Mutating a nanobody against ribosomal protein uL29

The target is large ribosomal subunit protein uL29 from Roseiflexus castenholzii.

Target sequence: MKADELRKLDNEQLRAKLKDCYEELFNLRFQQVMGKLTATGRPRMVRRDIARIKTILRERELGIES

Starting nanobody, numbered sequentially along the chain: EVQLVESGGGVVQPGGSLRLSCAASGFTITDALMYWYRQAAGIERELIASISFSGRTFYVDSVKGRFTISRDNSENTMYLQMNSLRAEDTGLYYCTALLVSIYNPSEEDKEYWGQGTLVTVSS

Co-folded model of the target and the binder:
């Protein structure tokens, strides 16, 4: 998900999305263990979304989001 | 201080049942992604079951239908009900928790491990 799309969400929505990202990584880890993970780049993309969401939340906490 | 303490391991005959407990302190279990691993002698630890924030559960094929993960939030404890035990289920069972930083975005995610509880399935 692109950063400008994420910036449209309020903090409650971002924290819910963050939880969804961690639940997806949880599922991808299980798919990998079971040998069923075909989208091998997907875990990296989900971790990138986590980082983007955390950055936005931190910027809002500090009052510096543009 | 974060601690995970496993209990409930023991010796059981094939076809028997055991219930493992993972008592957590220092965090609320619904704020973590929690896992059960097992390790047979001479083998790497393997992930066998997990439970998410919302209580969604996953199992590997070798235990699916025989093992059930659950938690009691009032006791801050995760359980693994193990039925129809087989010799290949013998091993050291660990509970683990991944504490993720949802509300403090500057904090790092942290993974914690218990000491393990031994399960032996023998005739």
């Amino acid at each position: 998900m692109k950063a400008d799309e994420l910036r449209k969400l309020d903090n409650e929505q971002l924290r819910a999305k963050l939880k969804d990202c961690y639940e997806e990584l949880f599922n991808l880890r299980f798919q990998q263990v079971m040998g069923k993970l075909t989208a091998t780049g997907r875990p990296r993309m989900v971790r990138r979304d986590i980082a983007r969401i955390k950055t936005i939340l931190r910027e809002r906490e500090l009052g510096i989001e543009s | 201080e974060v601690q995970l303490v496993e209990s409930g391991g023991g010796v059981v005959q094939p076809g028997g049942s055991l219930r493992l407990s993972c008592a957590a302190s220092g965090f609320t279990i619904t704020d973590a992604l929690m896992y059960w691993y097992r390790q047979a002698a001479g083998i790497e630890r393997e992930l066998i079951a997990s439970i998410s924030f919302s209580g969604r559960t996953f199992y590997v094929d070798s235990v699916k239908g025989r093992f059930t993960i659950s938690r009691d939030n009032s006791e801050n404890t995760m359980y693994l009900q193990m039925n129809s035990l087989r010799a290949e289920d013998t091993g050291l069972y660990y509970c683990t928790a991944l504490l993720v930083s949802i509300y403090n975005p500057s904090e790092e995610d942290k993974e914690y491990w218990g000491q393990g509880t031994l399960v032996t399935v023998s005739s």

Nothing here is measured in an assay: the structures and all effects on binding are a model's predictions.

Q: What does I51V, in the nanobody's CDR2, do in the first round?

A: The modelled interface is essentially unchanged, so the starting design remains the incumbent. Isoleucine and valine both only graze target F26, which suggests the missing methyl group does little there. A salt bridge appears between binder D61 and target K36, without evident benefit.

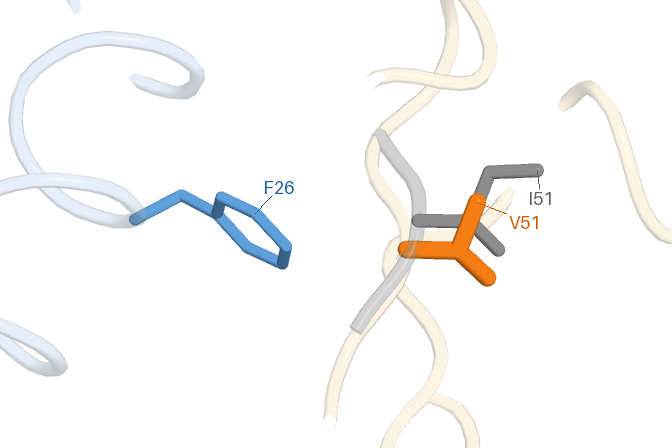
I51V beside target F26, with the old side chain in gray, the new one in orange and the target in blue. Each close-up shows one of several predicted models, with close polar atoms joined by dashes; the text goes by what most predictions agree on, which may be fewer bonds.

Q: What about Y103Q and S106A together in CDR3?

A: The modelled interface holds level, and neither mutation is kept. Position 103 trades aromatic packing against target R15 for a backbone hydrogen bond to it, while alanine rests against target R58, which serine hardly reaches. These small exchanges may offset each other.

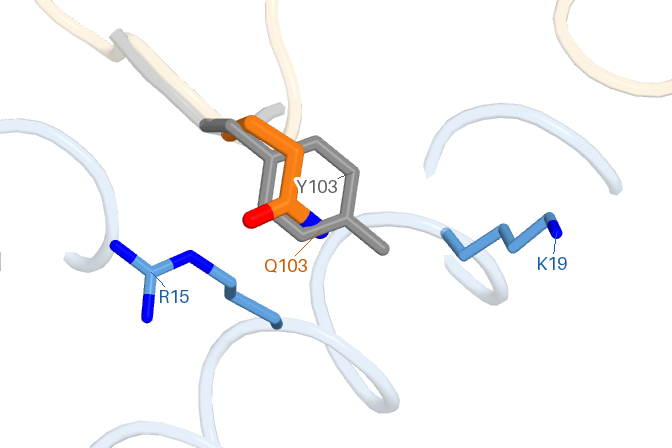
Y103Q with target R15 and K19.

Q: How does T28S in CDR1 fare alongside F53L in CDR2?

A: Little changes in the modelled interface, and the incumbent stays. Position 28 has no lasting target contact either way. Leucine gives up the ring's packing against target K19, Y22 and E23 for a backbone hydrogen bond to E23. A new salt bridge from binder E111 to target R29 may help compensate.

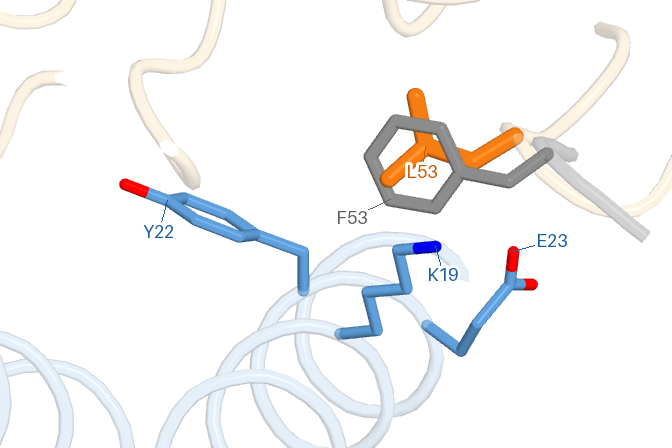
F53L with target K19, Y22 and E23.

Q: Does adding a charge to CDR2 with I51R matter?

A: The modelled interface stays about the same, so isoleucine remains. Arginine also just brushes target F26, although binder F53 loses contact with target Y22. As with valine, position 51 seems too peripheral to matter much.

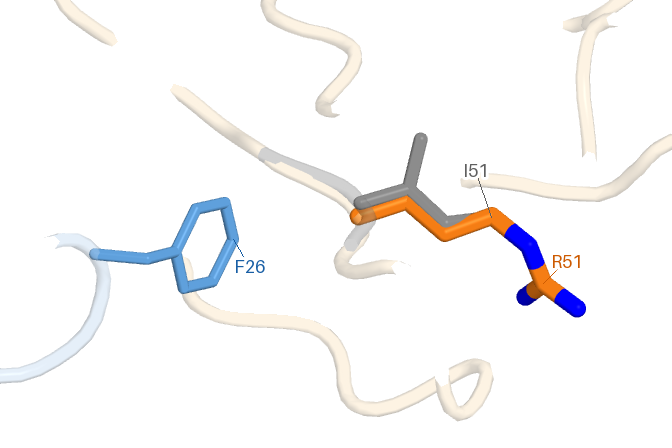
I51R beside target F26.

Q: What follows from S106Q in CDR3?

A: This round leaves the modelled interface where it is, and the mutation is dropped. The longer glutamine lies against target R58, which serine only skims, but binder V60 loses its packing against target F30, perhaps cancelling any gain.

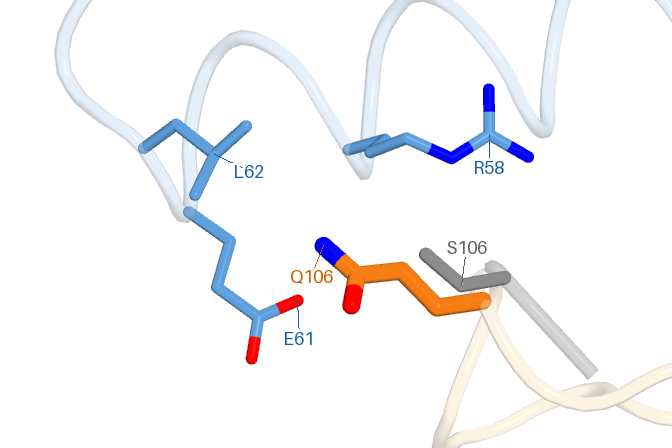
S106Q with target R58, E61 and L62.

Q: What happens with L33F in CDR1 plus F53Y in CDR2?

A: The modelled interface neither improves nor deteriorates appreciably, and the incumbent stands. Phenylalanine at 33 keeps leucine's contact with target F26 and adds target Y22 and E23. Tyrosine at 53 lets go of those same two residues, staying against target K19 and hydrogen-bonding to its backbone. Packing seems mostly to be redistributed.

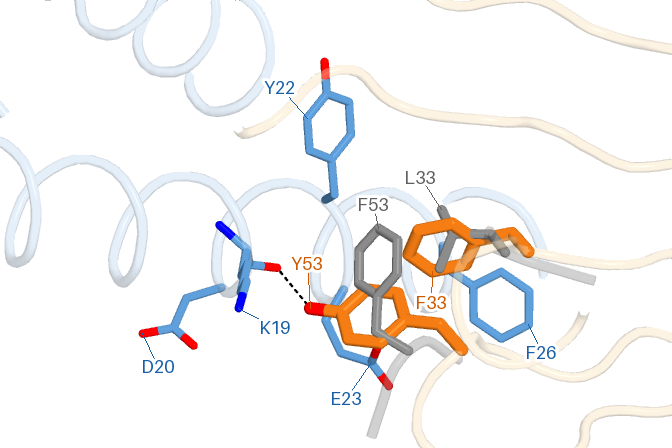
F53Y and L33F with target K19, D20, Y22, E23 and F26.

Q: What if Y35F removes a hydroxyl from CDR1?

A: The modelled interface shows no real change, so tyrosine stays. The ring still meets target F26 but no longer target R29, and binder F53 slips off target K19. The hydroxyl appears dispensable in this setting.

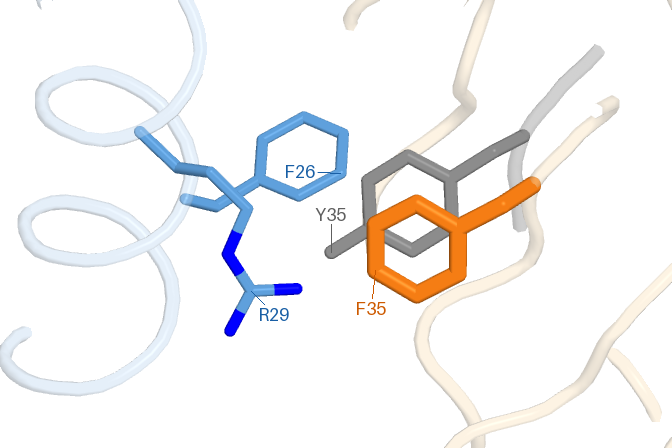
Y35F with target F26 and R29.

Q: How does S52K play out in CDR2?

A: It is a draw for the modelled interface, and serine is retained. Serine hydrogen-bonds to target E23 and touches target F26. Lysine merely leans on that glutamate, forming no salt bridge despite the opposite charge, and binder S54 loses a hydrogen bond to it too. The contacts do not explain why these losses cost so little.

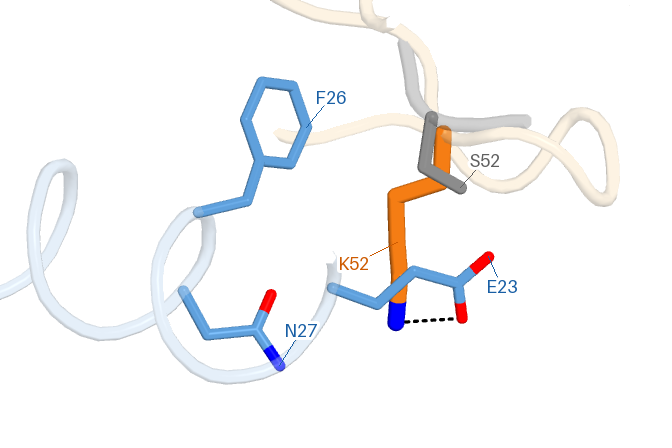
S52K with target E23, F26 and N27.

Q: And F58L, also in CDR2?

A: The modelled interface improves, making this the new incumbent. Phenylalanine sits against target F26, N27 and F30, whereas leucine keeps the two aromatic partners and leaves the polar asparagine. A smaller aliphatic side chain may fit those rings more comfortably, though the contacts alone do not establish why.

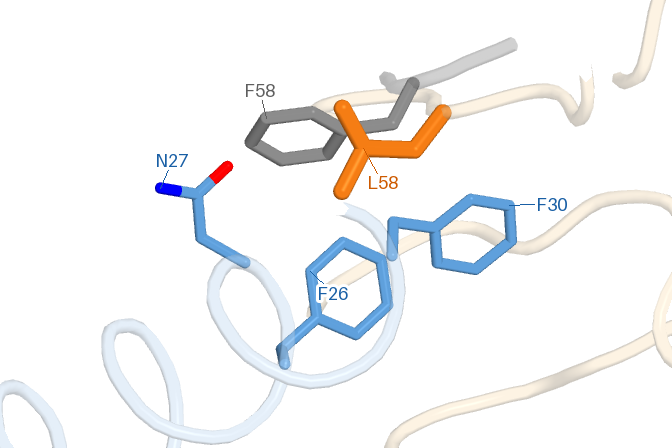
F58L with target F26, N27 and F30.

Q: With L58 in place, what does L33N do in CDR1?

A: It improves the modelled interface and is carried forward. Asparagine preserves leucine's packing against target F26 and adds a hydrogen bond to the backbone of target Y22. An amide of similar size plausibly suits a spot where a polar backbone lies beside a ring. Elsewhere, binder R56 gains a salt bridge to target E23, and binder E107 a backbone hydrogen bond to target K54, either of which may contribute.

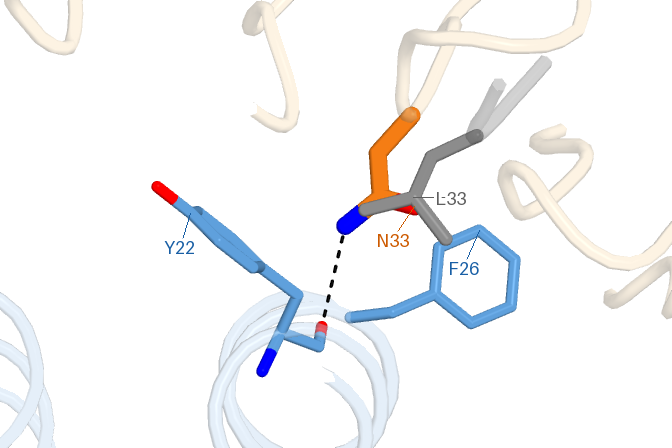
L33N with target Y22 and F26.

Q: What comes of pairing S52A in CDR2 with S106K in CDR3?

A: The modelled interface is much as before, and both serines stay. Alanine contacts target F26 and lysine contacts target R58, just as the serines do in the incumbent. Neither position seems very selective, even with lysine beside a like charge.

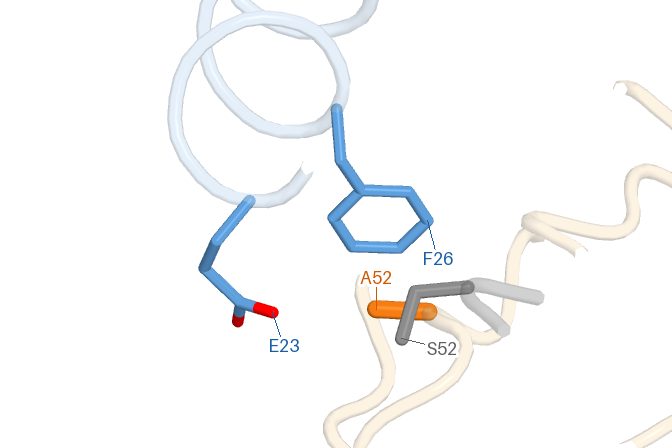
S52A with target E23 and F26.

Q: How about Y59L in CDR2 with L98F in CDR3?

A: Together they improve the modelled interface, and both join the incumbent. Position 59 only brushes target F30 before and after. Position 98 goes from a glancing contact with target R29 to packing against target Y22, while binder L47 loses contact with target R29. The new aromatic pairing is a tempting explanation, but this round cannot separate the two mutations.

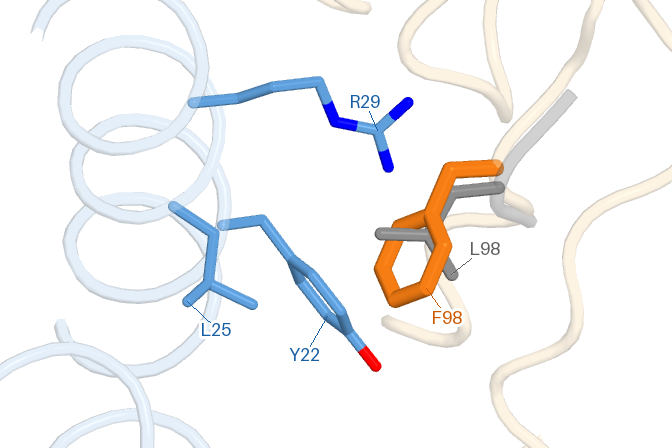
L98F with target Y22, L25 and R29.

Q: What is the effect of Y35Q in CDR1 with F98Y in CDR3?

A: The modelled interface deteriorates sharply, and the pair is discarded. Glutamine hydrogen-bonds to target R29 but gives up tyrosine's packing against target F26 and R29. Position 98 still lies against target Y22. Since Y35F is tolerated, losing the ring at 35 is a plausible cause, although the added hydroxyl at 98 could also be responsible.

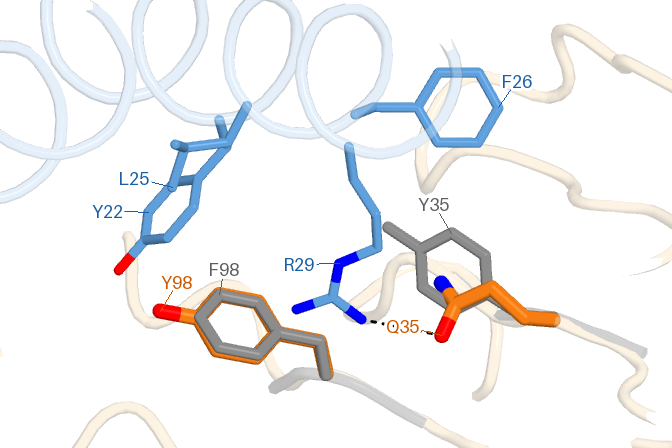
F98Y and Y35Q with target Y22, L25, F26 and R29.

Q: Where do L99R and P105S, both in CDR3, lead?

A: The modelled interface holds steady, and so does the incumbent. Either residue at 99 scarcely reaches target Y22. Serine at 105 keeps proline's contacts with target L57 and R58, loses target K54 and hydrogen-bonds to target E61, apparently an even trade of packing for a polar bond.

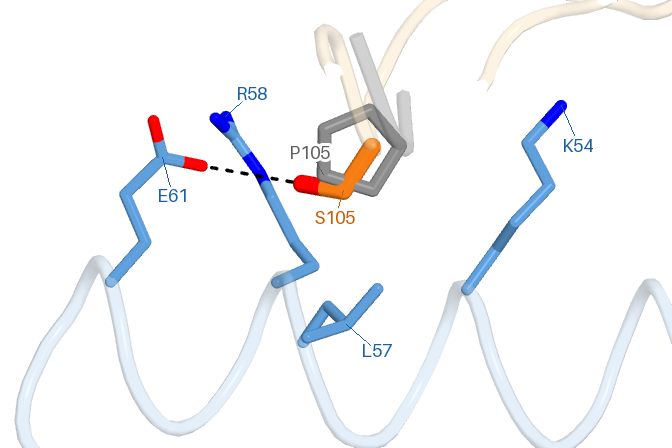
P105S with target K54, L57, R58 and E61.

Q: What if N33F in CDR1 accompanies the CDR2 reversion L59Y?

A: A large deterioration of the modelled interface follows, so neither is kept. Phenylalanine touches target Y22, E23 and F26 but cannot make asparagine's hydrogen bond. Binder F53 also loses its packing against target Y22, binder E107 its bond to target K54, and binder E111 its salt bridge to target R29. New contacts elsewhere, including binder D61 with target K36, do not compensate.

Tyrosine at 59 only grazes target F30 and M34, so suspicion falls on position 33, without proof. That reading fits the earlier neutral round containing L33F, where leucine has no side-chain hydrogen bond to lose.

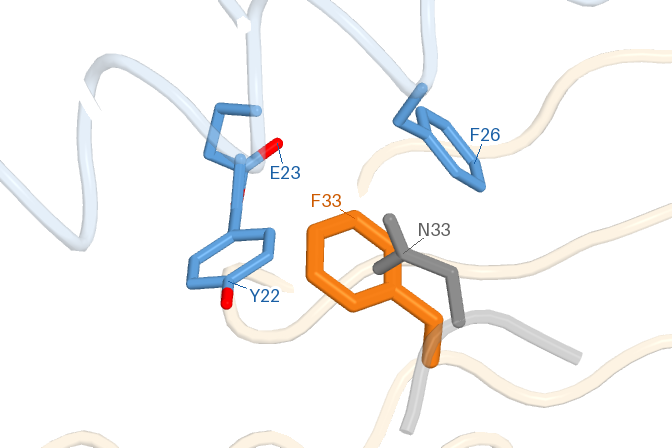
N33F with target Y22, E23 and F26.

Q: What does F53L in CDR2 do on its own in this incumbent?

A: It makes no clear difference to the modelled interface, and phenylalanine stays. Leucine still nestles against target K19 and Y22, though no longer E23, suggesting that a smaller hydrophobic side chain is enough here.

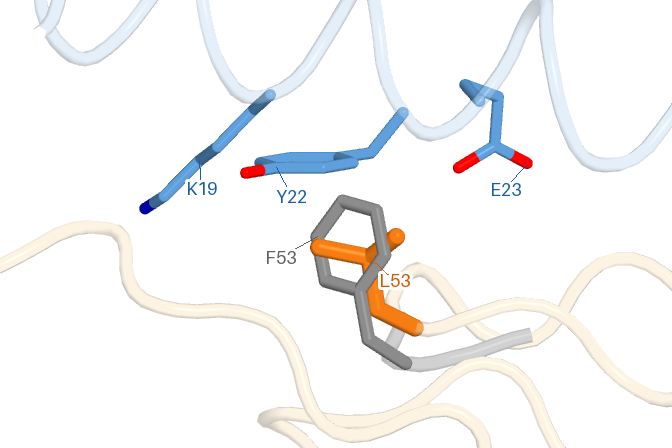
F53L alone, with target K19, Y22 and E23.

The best design overall carries L33N, F58L, Y59L and L98F. Its modelled interface is greatly improved over the start, though the prediction is only moderately confident.

Final sequence: EVQLVESGGGVVQPGGSLRLSCAASGFTITDANMYWYRQAAGIERELIASISFSGRTLLVDSVKGRFTISRDNSENTMYLQMNSLRAEDTGLYYCTAFLVSIYNPSEEDKEYWGQGTLVTVSS

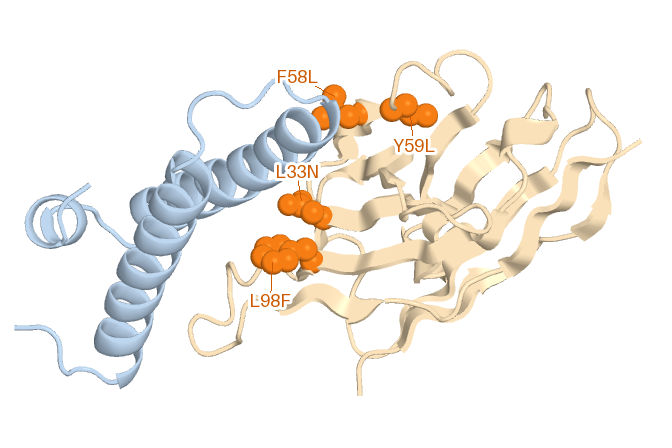
The whole final complex, with the target in pale blue, the binder in pale orange and the side chains that differ from the start as orange spheres.

The predictions favor a binder that covers the target's helical aromatic strip of Y22, F26 and F30. Binder F53, F98, V100 and I102 gather around target Y22, binder N33, Y35 and L58 meet target F26, and binder L47, L58 and V60 cover target F30. Salt bridges flank this packing, from binder R56, D109 and E111 to target E23, K54 and R29 respectively, though no round mutates those binder positions.

On the nanobody, the favored side chains are a compact hydrogen-bonding amide at 33, an aromatic ring at 35, leucine at 58, and phenylalanine at 98 together with leucine at 59. Positions 28, 51, 52, 53, 99, 103, 105 and 106 accept the substitutions tried with no clear predicted gain. The combinations to avoid are Y35Q with F98Y, and N33F with L59Y. Extra bulk or extra contacts alone do not reliably improve predicted binding, so the safer course is to keep the ring at 35 and the hydrogen bond at 33.